# Substitutions in a minibinder against a bacterial cytokinin riboside 5'-monophosphate phosphoribohydrolase

Target sequence: MNICVFLSAADLDERYTEPARAFAELLGKGGHTLVWGGSDKGLMKVVADEVQASGGRLVGISVEFLRQQARAGADEMVITADLSERKAVLLERSDALMVMPGGLGTLDEATEILELRKHRRHDKPVVLLNTAGFYDGLVIQLRRMEQDGFLPVPLDELVFVAEEPDAAMEYLERAVN

Starting binder, 71 residues: LTVPESDPSYPLYRKLRAVIAEVEALDARQDALPDENGPEGDALWAEQKPLFRRIRRKRRRLERNAREAAQ

Co-folded model of the target and the binder:
Amino acid sequence: MNICVFLSAADLDERYTEPARAFAELLGKGGHTLVWGGSDKGLMKVVADEVQASGGRLVGISVEFLRQQARAGADEMVITADLSERKAVLLERSDALMVMPGGLGTLDEATEILELRKHRRHDKPVVLLNTAGFYDGLVIQLRRMEQDGFLPVPLDELVFVAEEPDAAMEYLERAVN
Amino acid sequence: LTVPESDPSYPLYRKLRAVIAEVEALDARQDALPDENGPEGDALWAEQKPLFRRIRRKRRRLERNAREAAQ
């Protein structure tokens, strides 16, 4: 399947890189395709390197203003005009979505795919990888939205929170139809 | 994803675009509802789910065809 991964391009320590590499290994060994932002740096490079080393495919979705950072040697690289189109193509090209720890760009991508799922614009499984409790604060906020009536559907219909990479992959493989 | 008219996969691409248009029409009907989570919204959702599977299958075929043509 095509698994879209939203993640940081930052250089990070082993606390964040090792679980990301472990998921990338599972993705590659499963014969899956990584769909990602296409950059060849930081955590994005760690994940892309491991997917290829483990026998997976790479489909990068980059944007014109980041073209210089686009990974050479991906199986496919799509260059979009802007960030709005990039997010749309990332979703279009995926069967399932994984959200790894990241910054505001990762959060923007995560909240958009959840909002679109809430509005029934897609039915793709979505996982938050809660490495080192990174998403504990976000999960508290999402549960508060559910409790206070801001979500029209149960939160568990929108997202799965995985504590470990193998649990995340198991869920995505079971939930994609 | 776009496929030129000269490509052998163009008929498949047209079929993919047609299914996407069916989904877009159902999206518009869903957006027009006073309550998208009510019984009528649930009925529209039941119509959309199989279309998403058709879109995924056709997209995967187009991707495979493109990969094989590049070899």

The site on this phosphoribohydrolase centers on a largely basic loop, H119 to D123, and a stretch of mixed charge, E92 to D95. The binder's second helix runs past both, while its first helix and connecting loop reach toward the basic loop.

All structures and binding effects described here are computed, not measured. Each variant is made from the best design so far and compared with it.

## R53F and R56N

Problem: Do R53F and R56N together sacrifice binding strength?

Solution: Yes, predicted strength falls sharply, and the starting design stays. On the binder's second helix, R53 only grazes target N177, while R56 rests against target D95 and hydrogen-bonds to the N177 backbone. The variant cannot be placed reliably. Losing positive charge beside D95 may matter, but neither substitution is isolated here.

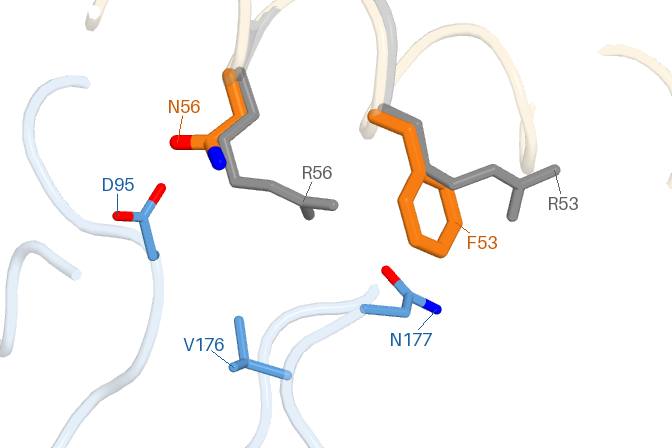
R53F and R56N laid onto the earlier pose near target D95, V176 and N177, with old side chains gray, new ones orange and target residues blue. Here and below, any dashes link polar atoms that lie close in one sampled model; the discussion ignores those that don't recur across predictions.

## D27N and W45Y

Problem: I'm deciding whether to order the variant with D27N and W45Y. Should it bind better or worse?

Solution: Better; predicted binding improves, and both are carried forward. On the first helix, N27 still lies against target R121 but lacks the aspartate's salt bridge. On the second, the smaller Y45 keeps tryptophan's contact with target R120 and, in this model, loses D123. These contacts do not explain the gain, and neither substitution can be credited alone.

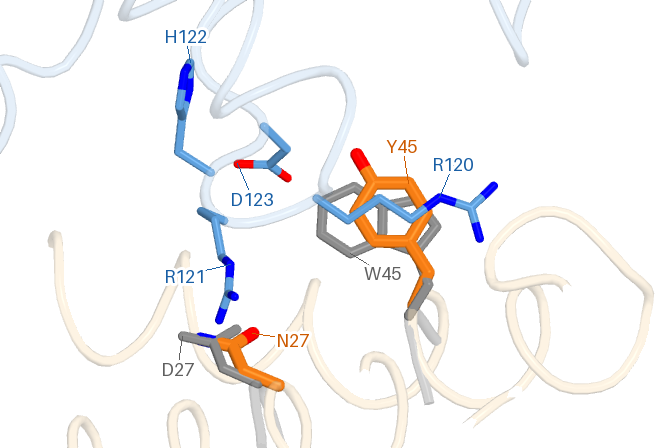
D27N and W45Y beside target R120 to D123.

## L16Y

Problem: My colleague thinks the L16Y variant binds more poorly. Is that so?

Solution: No, it is predicted to bind more strongly, and Y16 is kept. Leucine at this first-helix position has no lasting contact with the target, whereas tyrosine hydrogen-bonds to target E92. Its longer reach and hydroxyl group probably suit that carboxylate.

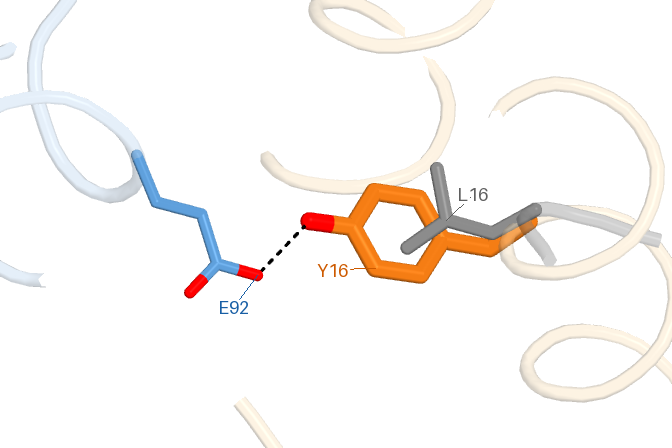
L16Y beside target E92.

## E36Q

Problem: Is the E36Q variant an improvement over the best design so far?

Solution: No, predicted binding is on par, so E36 stays. In the binder's loop, either residue hydrogen-bonds to target H119 and, through its backbone, to target R120, suggesting that the charge is dispensable. Packing against H119 fades, as does that of binder N37 against target P152, at little apparent cost.

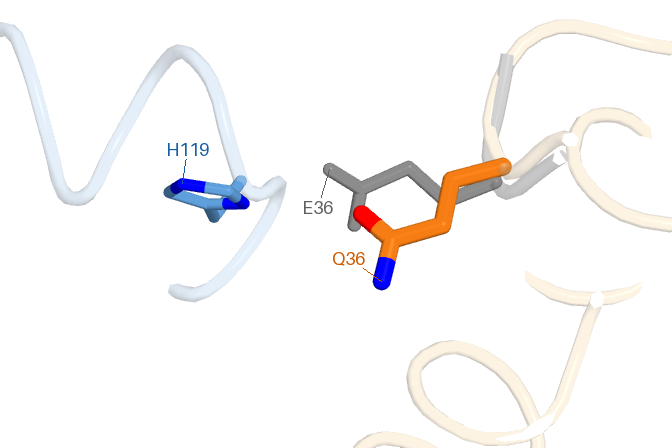
E36Q beside target H119.

## F52D

Problem: Classify the effect of F52D on binding as increased, decreased or unchanged.

Solution: Greatly decreased in the prediction, so F52 stays. Its ring projects from the second helix onto target R121, H122 and D123, while the aspartate variant has no dependable binding pose. A short carboxylate probably cannot cover that surface and may be repelled by D123.

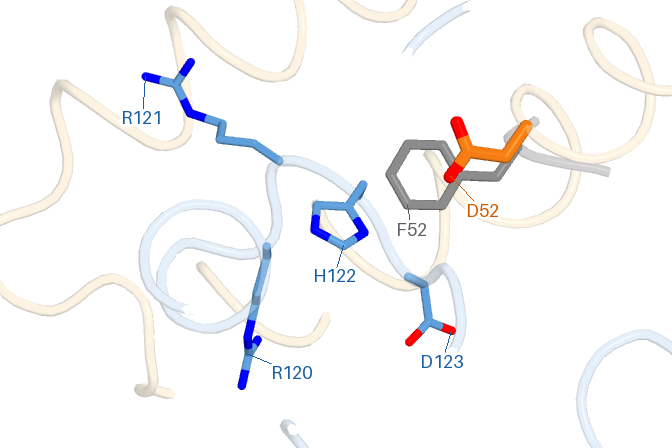
F52D beside target R120 to D123.

## R67E

Problem: What happens to binding in the R67E variant?

Solution: It is predicted to stay put, and R67 is retained. Near the end of the second helix, R67 lies against the similarly charged target R57, and glutamate turns that pairing into a salt bridge. Binder R59 also gains a hydrogen bond to the target E92 backbone, but binder R60 loses its salt bridge with target D95. The changes may cancel.

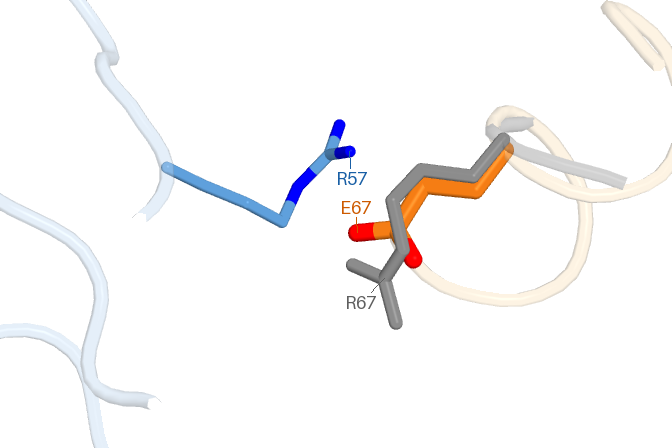
R67E beside target R57.

## R53K and R59E

Problem: Does combining R53K with R59E sacrifice binding strength?

Solution: Yes, a large loss is predicted, and neither is kept. Binder R53 has no stable partner, but R59, also on the second helix, lies along target R93, hydrogen-bonds to the target S94 backbone and pairs with target D95. No convincing pose emerges for the variant. Repulsion between E59 and D95 is plausible, although the pair leaves the cause open.

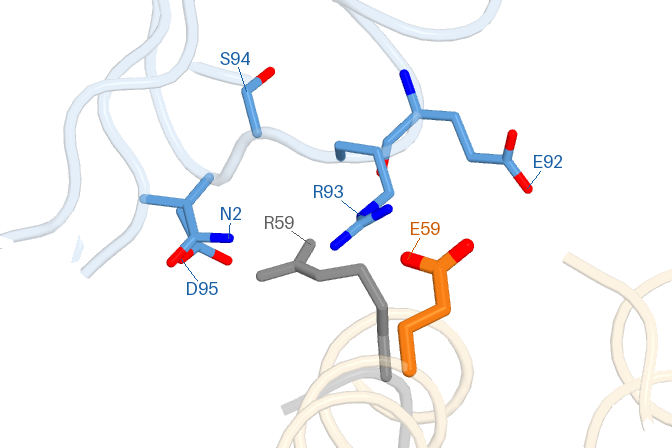
R59E beside target N2 and E92 to D95.

## R56W

Problem: Before I order the R56W variant, should I expect better or worse binding?

Solution: Much worse; predicted binding drops steeply, and R56 stays. Tryptophan still touches target D95 and even hydrogen-bonds to it, but binder R60 loses its salt bridge to that residue. This acidic spot may prefer a flexible, positive neighbor to a bulky, neutral one, which would also fit the variant containing R56N.

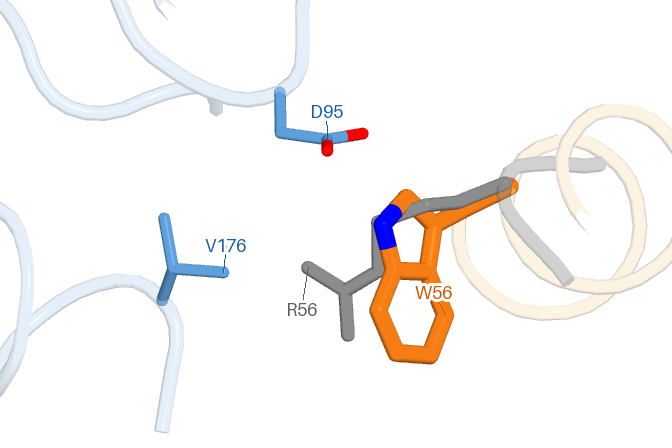
R56W beside target D95 and V176.

## F52L

Problem: A colleague expects F52L to weaken binding. What is your opinion?

Solution: The prediction agrees with your colleague, so F52 remains. Leucine keeps contact with target H122 and D123 but misses R121. Elsewhere, binder Q48 gains a hydrogen bond to the target R120 backbone, and binder N37 leaves target P152. Leucine is hydrophobic but seems too small to replace the ring.

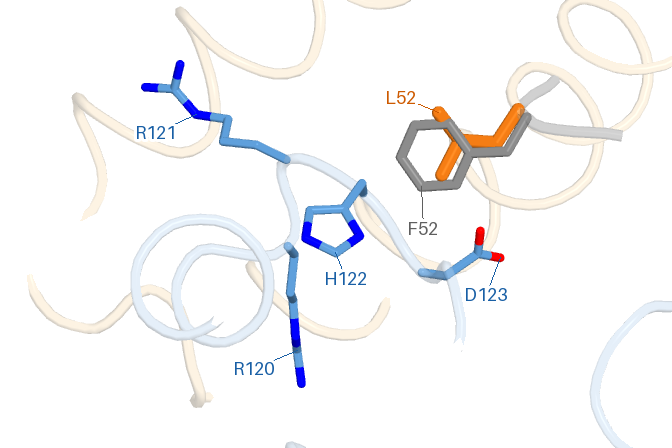
F52L beside target R120 to D123.

## R59K

Problem: Does the R59K variant improve on the best design so far?

Solution: No, it is a predicted step backward, and R59 stays. Lysine preserves the salt bridge to target D95 and the hydrogen bond to the target S94 backbone, and adds one to the E92 backbone. However, it no longer lies against target R93. Arginine's broad, flat tip may supply packing that charge alone cannot.

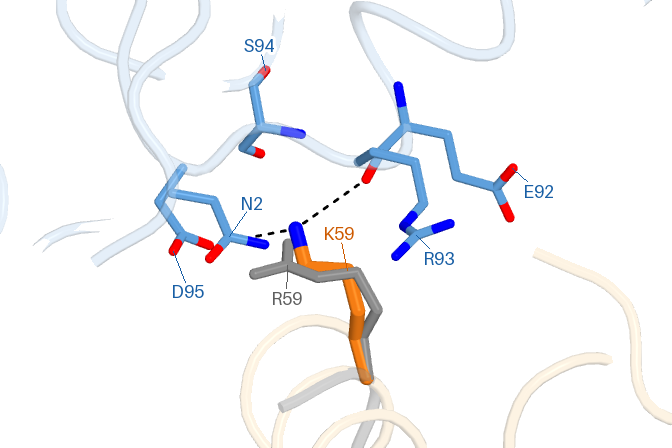
R59K beside target N2 and E92 to D95.

## Q30L

Problem: Is binding increased, decreased or unchanged by Q30L?

Solution: Essentially unchanged in the prediction, so Q30 stays. This first-helix glutamine only brushes target H119 and R120. Leucine settles against R120, and binder Q48 gains a hydrogen bond to that residue's backbone, but these additions apparently count for little.

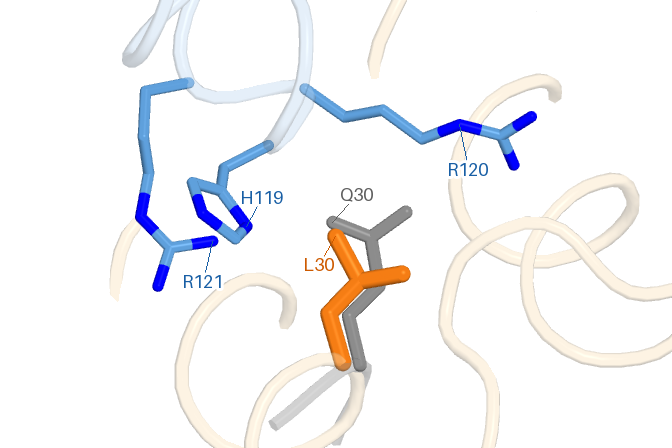
Q30L beside target H119, R120 and R121.

## Q48R and F52P

Problem: What happens to binding with Q48R and F52P?

Solution: It is predicted to fall a long way, and neither is kept. On the second helix, Q48 hardly reaches target R120, whereas R48 hydrogen-bonds to the target R120 and R121 backbones and lies against the like-charged R121. P52 loses the phenylalanine's contacts and may distort the helix, since proline lacks a backbone NH. The interface also shifts: binder R17 and I20 engage target E92, while binder R59 releases target S94. The proline is a reasonable suspect, though it is not tested alone.

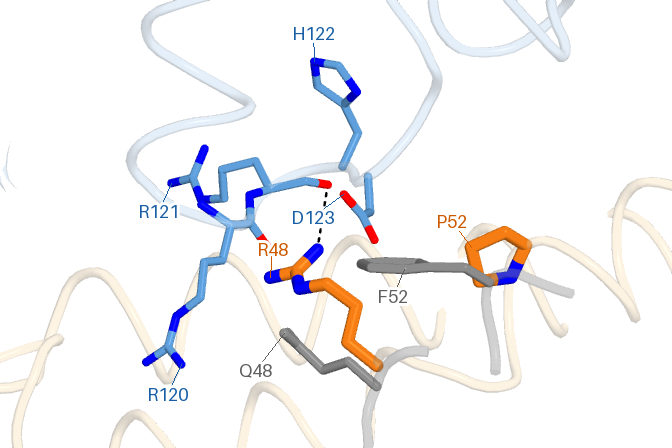
Q48R and F52P beside target R120 to D123.

## Y45Q and F52K

Problem: Do Y45Q and F52K cost binding strength?

Solution: Yes, the predicted cost is large, so both rings stay. Q45 remains against target R120, and both new residues hydrogen-bond to its backbone, but K52 gives up the packing across target R121 to D123. Binder N37 and G41 also lose their holds on target P152 and R120, respectively. New polar contacts seem a poor exchange for aromatic surface, though each substitution's share is unknown.

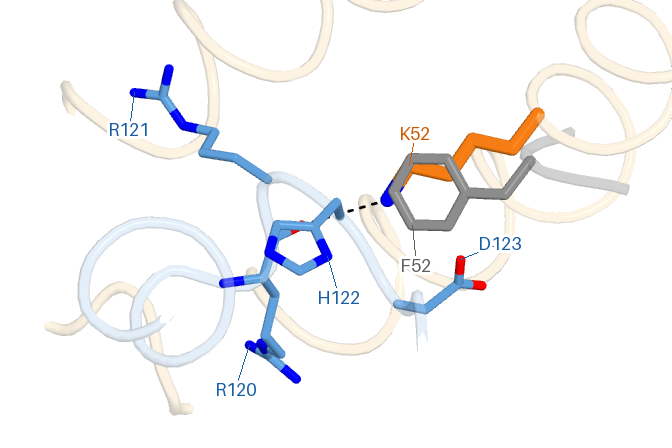
F52K beside target R120 to D123.

## Q48K

Problem: I'm considering ordering the Q48K variant. Does it bind better or worse than the best design so far?

Solution: Better, by prediction, and K48 is carried forward. Where glutamine only skims target R120, lysine hydrogen-bonds to its backbone. Binder Q30 gains a bond to the target H119 backbone, while binder E36 loses its backbone bond to R120. A long, charged donor may suit the carbonyl, but Q48 made a similar bond in the Q30L variant without benefit, so the bond alone is an incomplete explanation.

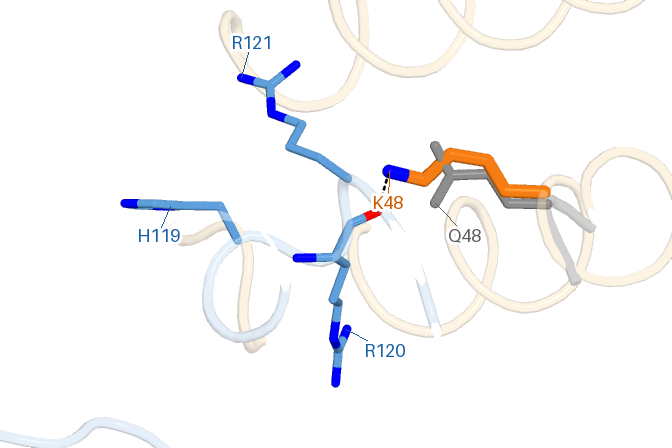
Q48K beside target H119, R120 and R121.

## K48Q and R59T

Problem: Is it true, as my colleague thinks, that K48Q with R59T weakens binding?

Solution: Yes, predicted binding is far poorer, and neither is kept. Q48 gives up lysine's bond to target R120. The short T59 merely grazes target E92, losing arginine's contacts with target R93, S94 and D95. Both losses probably contribute, and a new salt bridge from binder R56 to D95 does not make up for them.

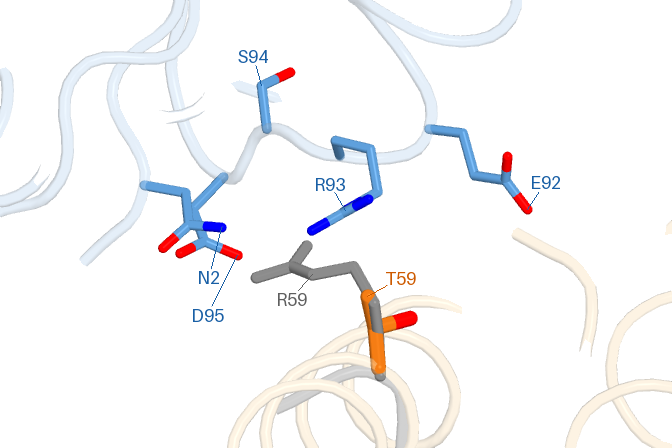
R59T beside target N2 and E92 to D95.

## Y16K and F52Y

Problem: Is the variant with Y16K and F52Y an improvement?

Solution: No, it is predicted to be a large step backward, so Y16 and F52 stay. K16 replaces the hydrogen bond to target E92 with a salt bridge. Y52 still covers target H122 and D123, but trades packing against R121 for hydrogen bonds to the target R120 and R121 backbones. These contacts do not readily explain so large a loss or show which substitution causes it.

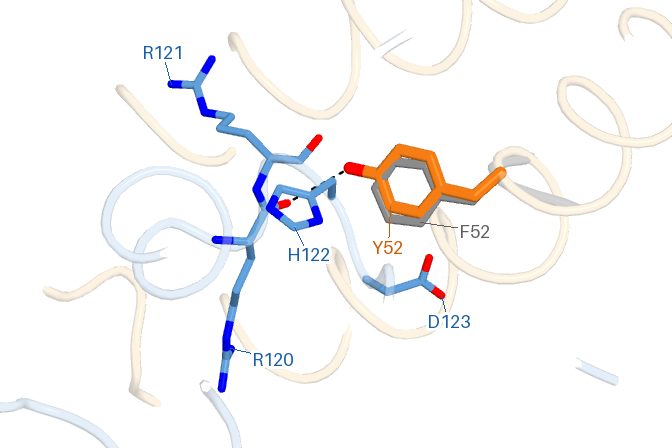
F52Y beside target R120 to D123.

## Y16F and N27T

Problem: Classify binding after Y16F and N27T as increased, decreased or unchanged.

Solution: Sharply decreased in the prediction, and neither is kept. Without the hydroxyl, F16 cannot hydrogen-bond to target E92 and scarcely meets it. T27 rests against target R121 as asparagine did, while binder L1 and E63 lose packing against target R93. A role for the hydroxyl fits the L16Y result, but threonine, a poor helix former, may contribute too.

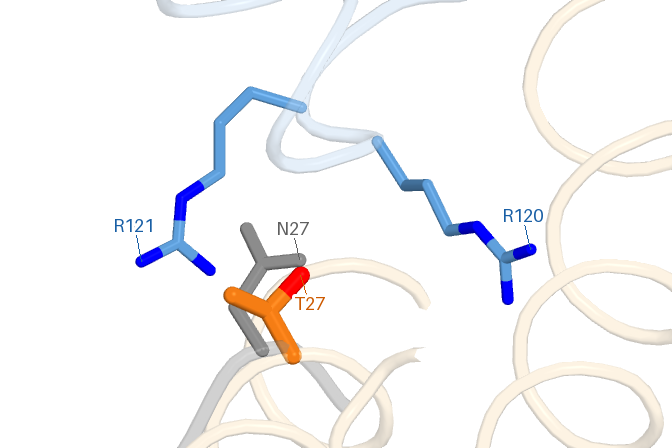
N27T beside target R120 and R121.

## What this target wants from a binder

The best design overall carries L16Y, D27N, W45Y and Q48K. It is predicted to bind far better than the start, with a confidently modelled interface.

Final sequence: LTVPESDPSYPLYRKYRAVIAEVEALNARQDALPDENGPEGDALYAEKKPLFRRIRRKRRRLERNAREAAQ

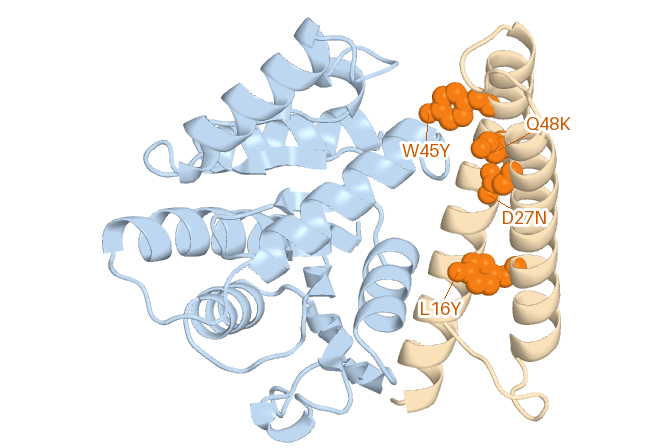
The final complex, with the target pale blue, the binder pale orange and side chains that differ from the start as orange spheres.

At the target's basic loop, the predictions favor phenylalanine at binder position 52, spanning target R121 to D123, and lysine at 48, reaching the target R120 backbone. Binder N27 and Y45 are supported only as a pair. Binder D31 and D42 form salt bridges with the loop's arginines, though their importance is untested.

Along target E92 to D95, the predictions favor tyrosine at binder position 16 to hydrogen-bond with E92, and arginines at 56 and 59 to combine packing with positive charge near D95.

They argue against leucine or aspartate at binder position 52, tryptophan at 56 and even the conservative lysine at 59. Every paired variant that alters one of these positions also fares far worse. Q30L, E36Q and R67E make little predicted difference, so an added contact or salt bridge is not by itself a reason to expect tighter binding.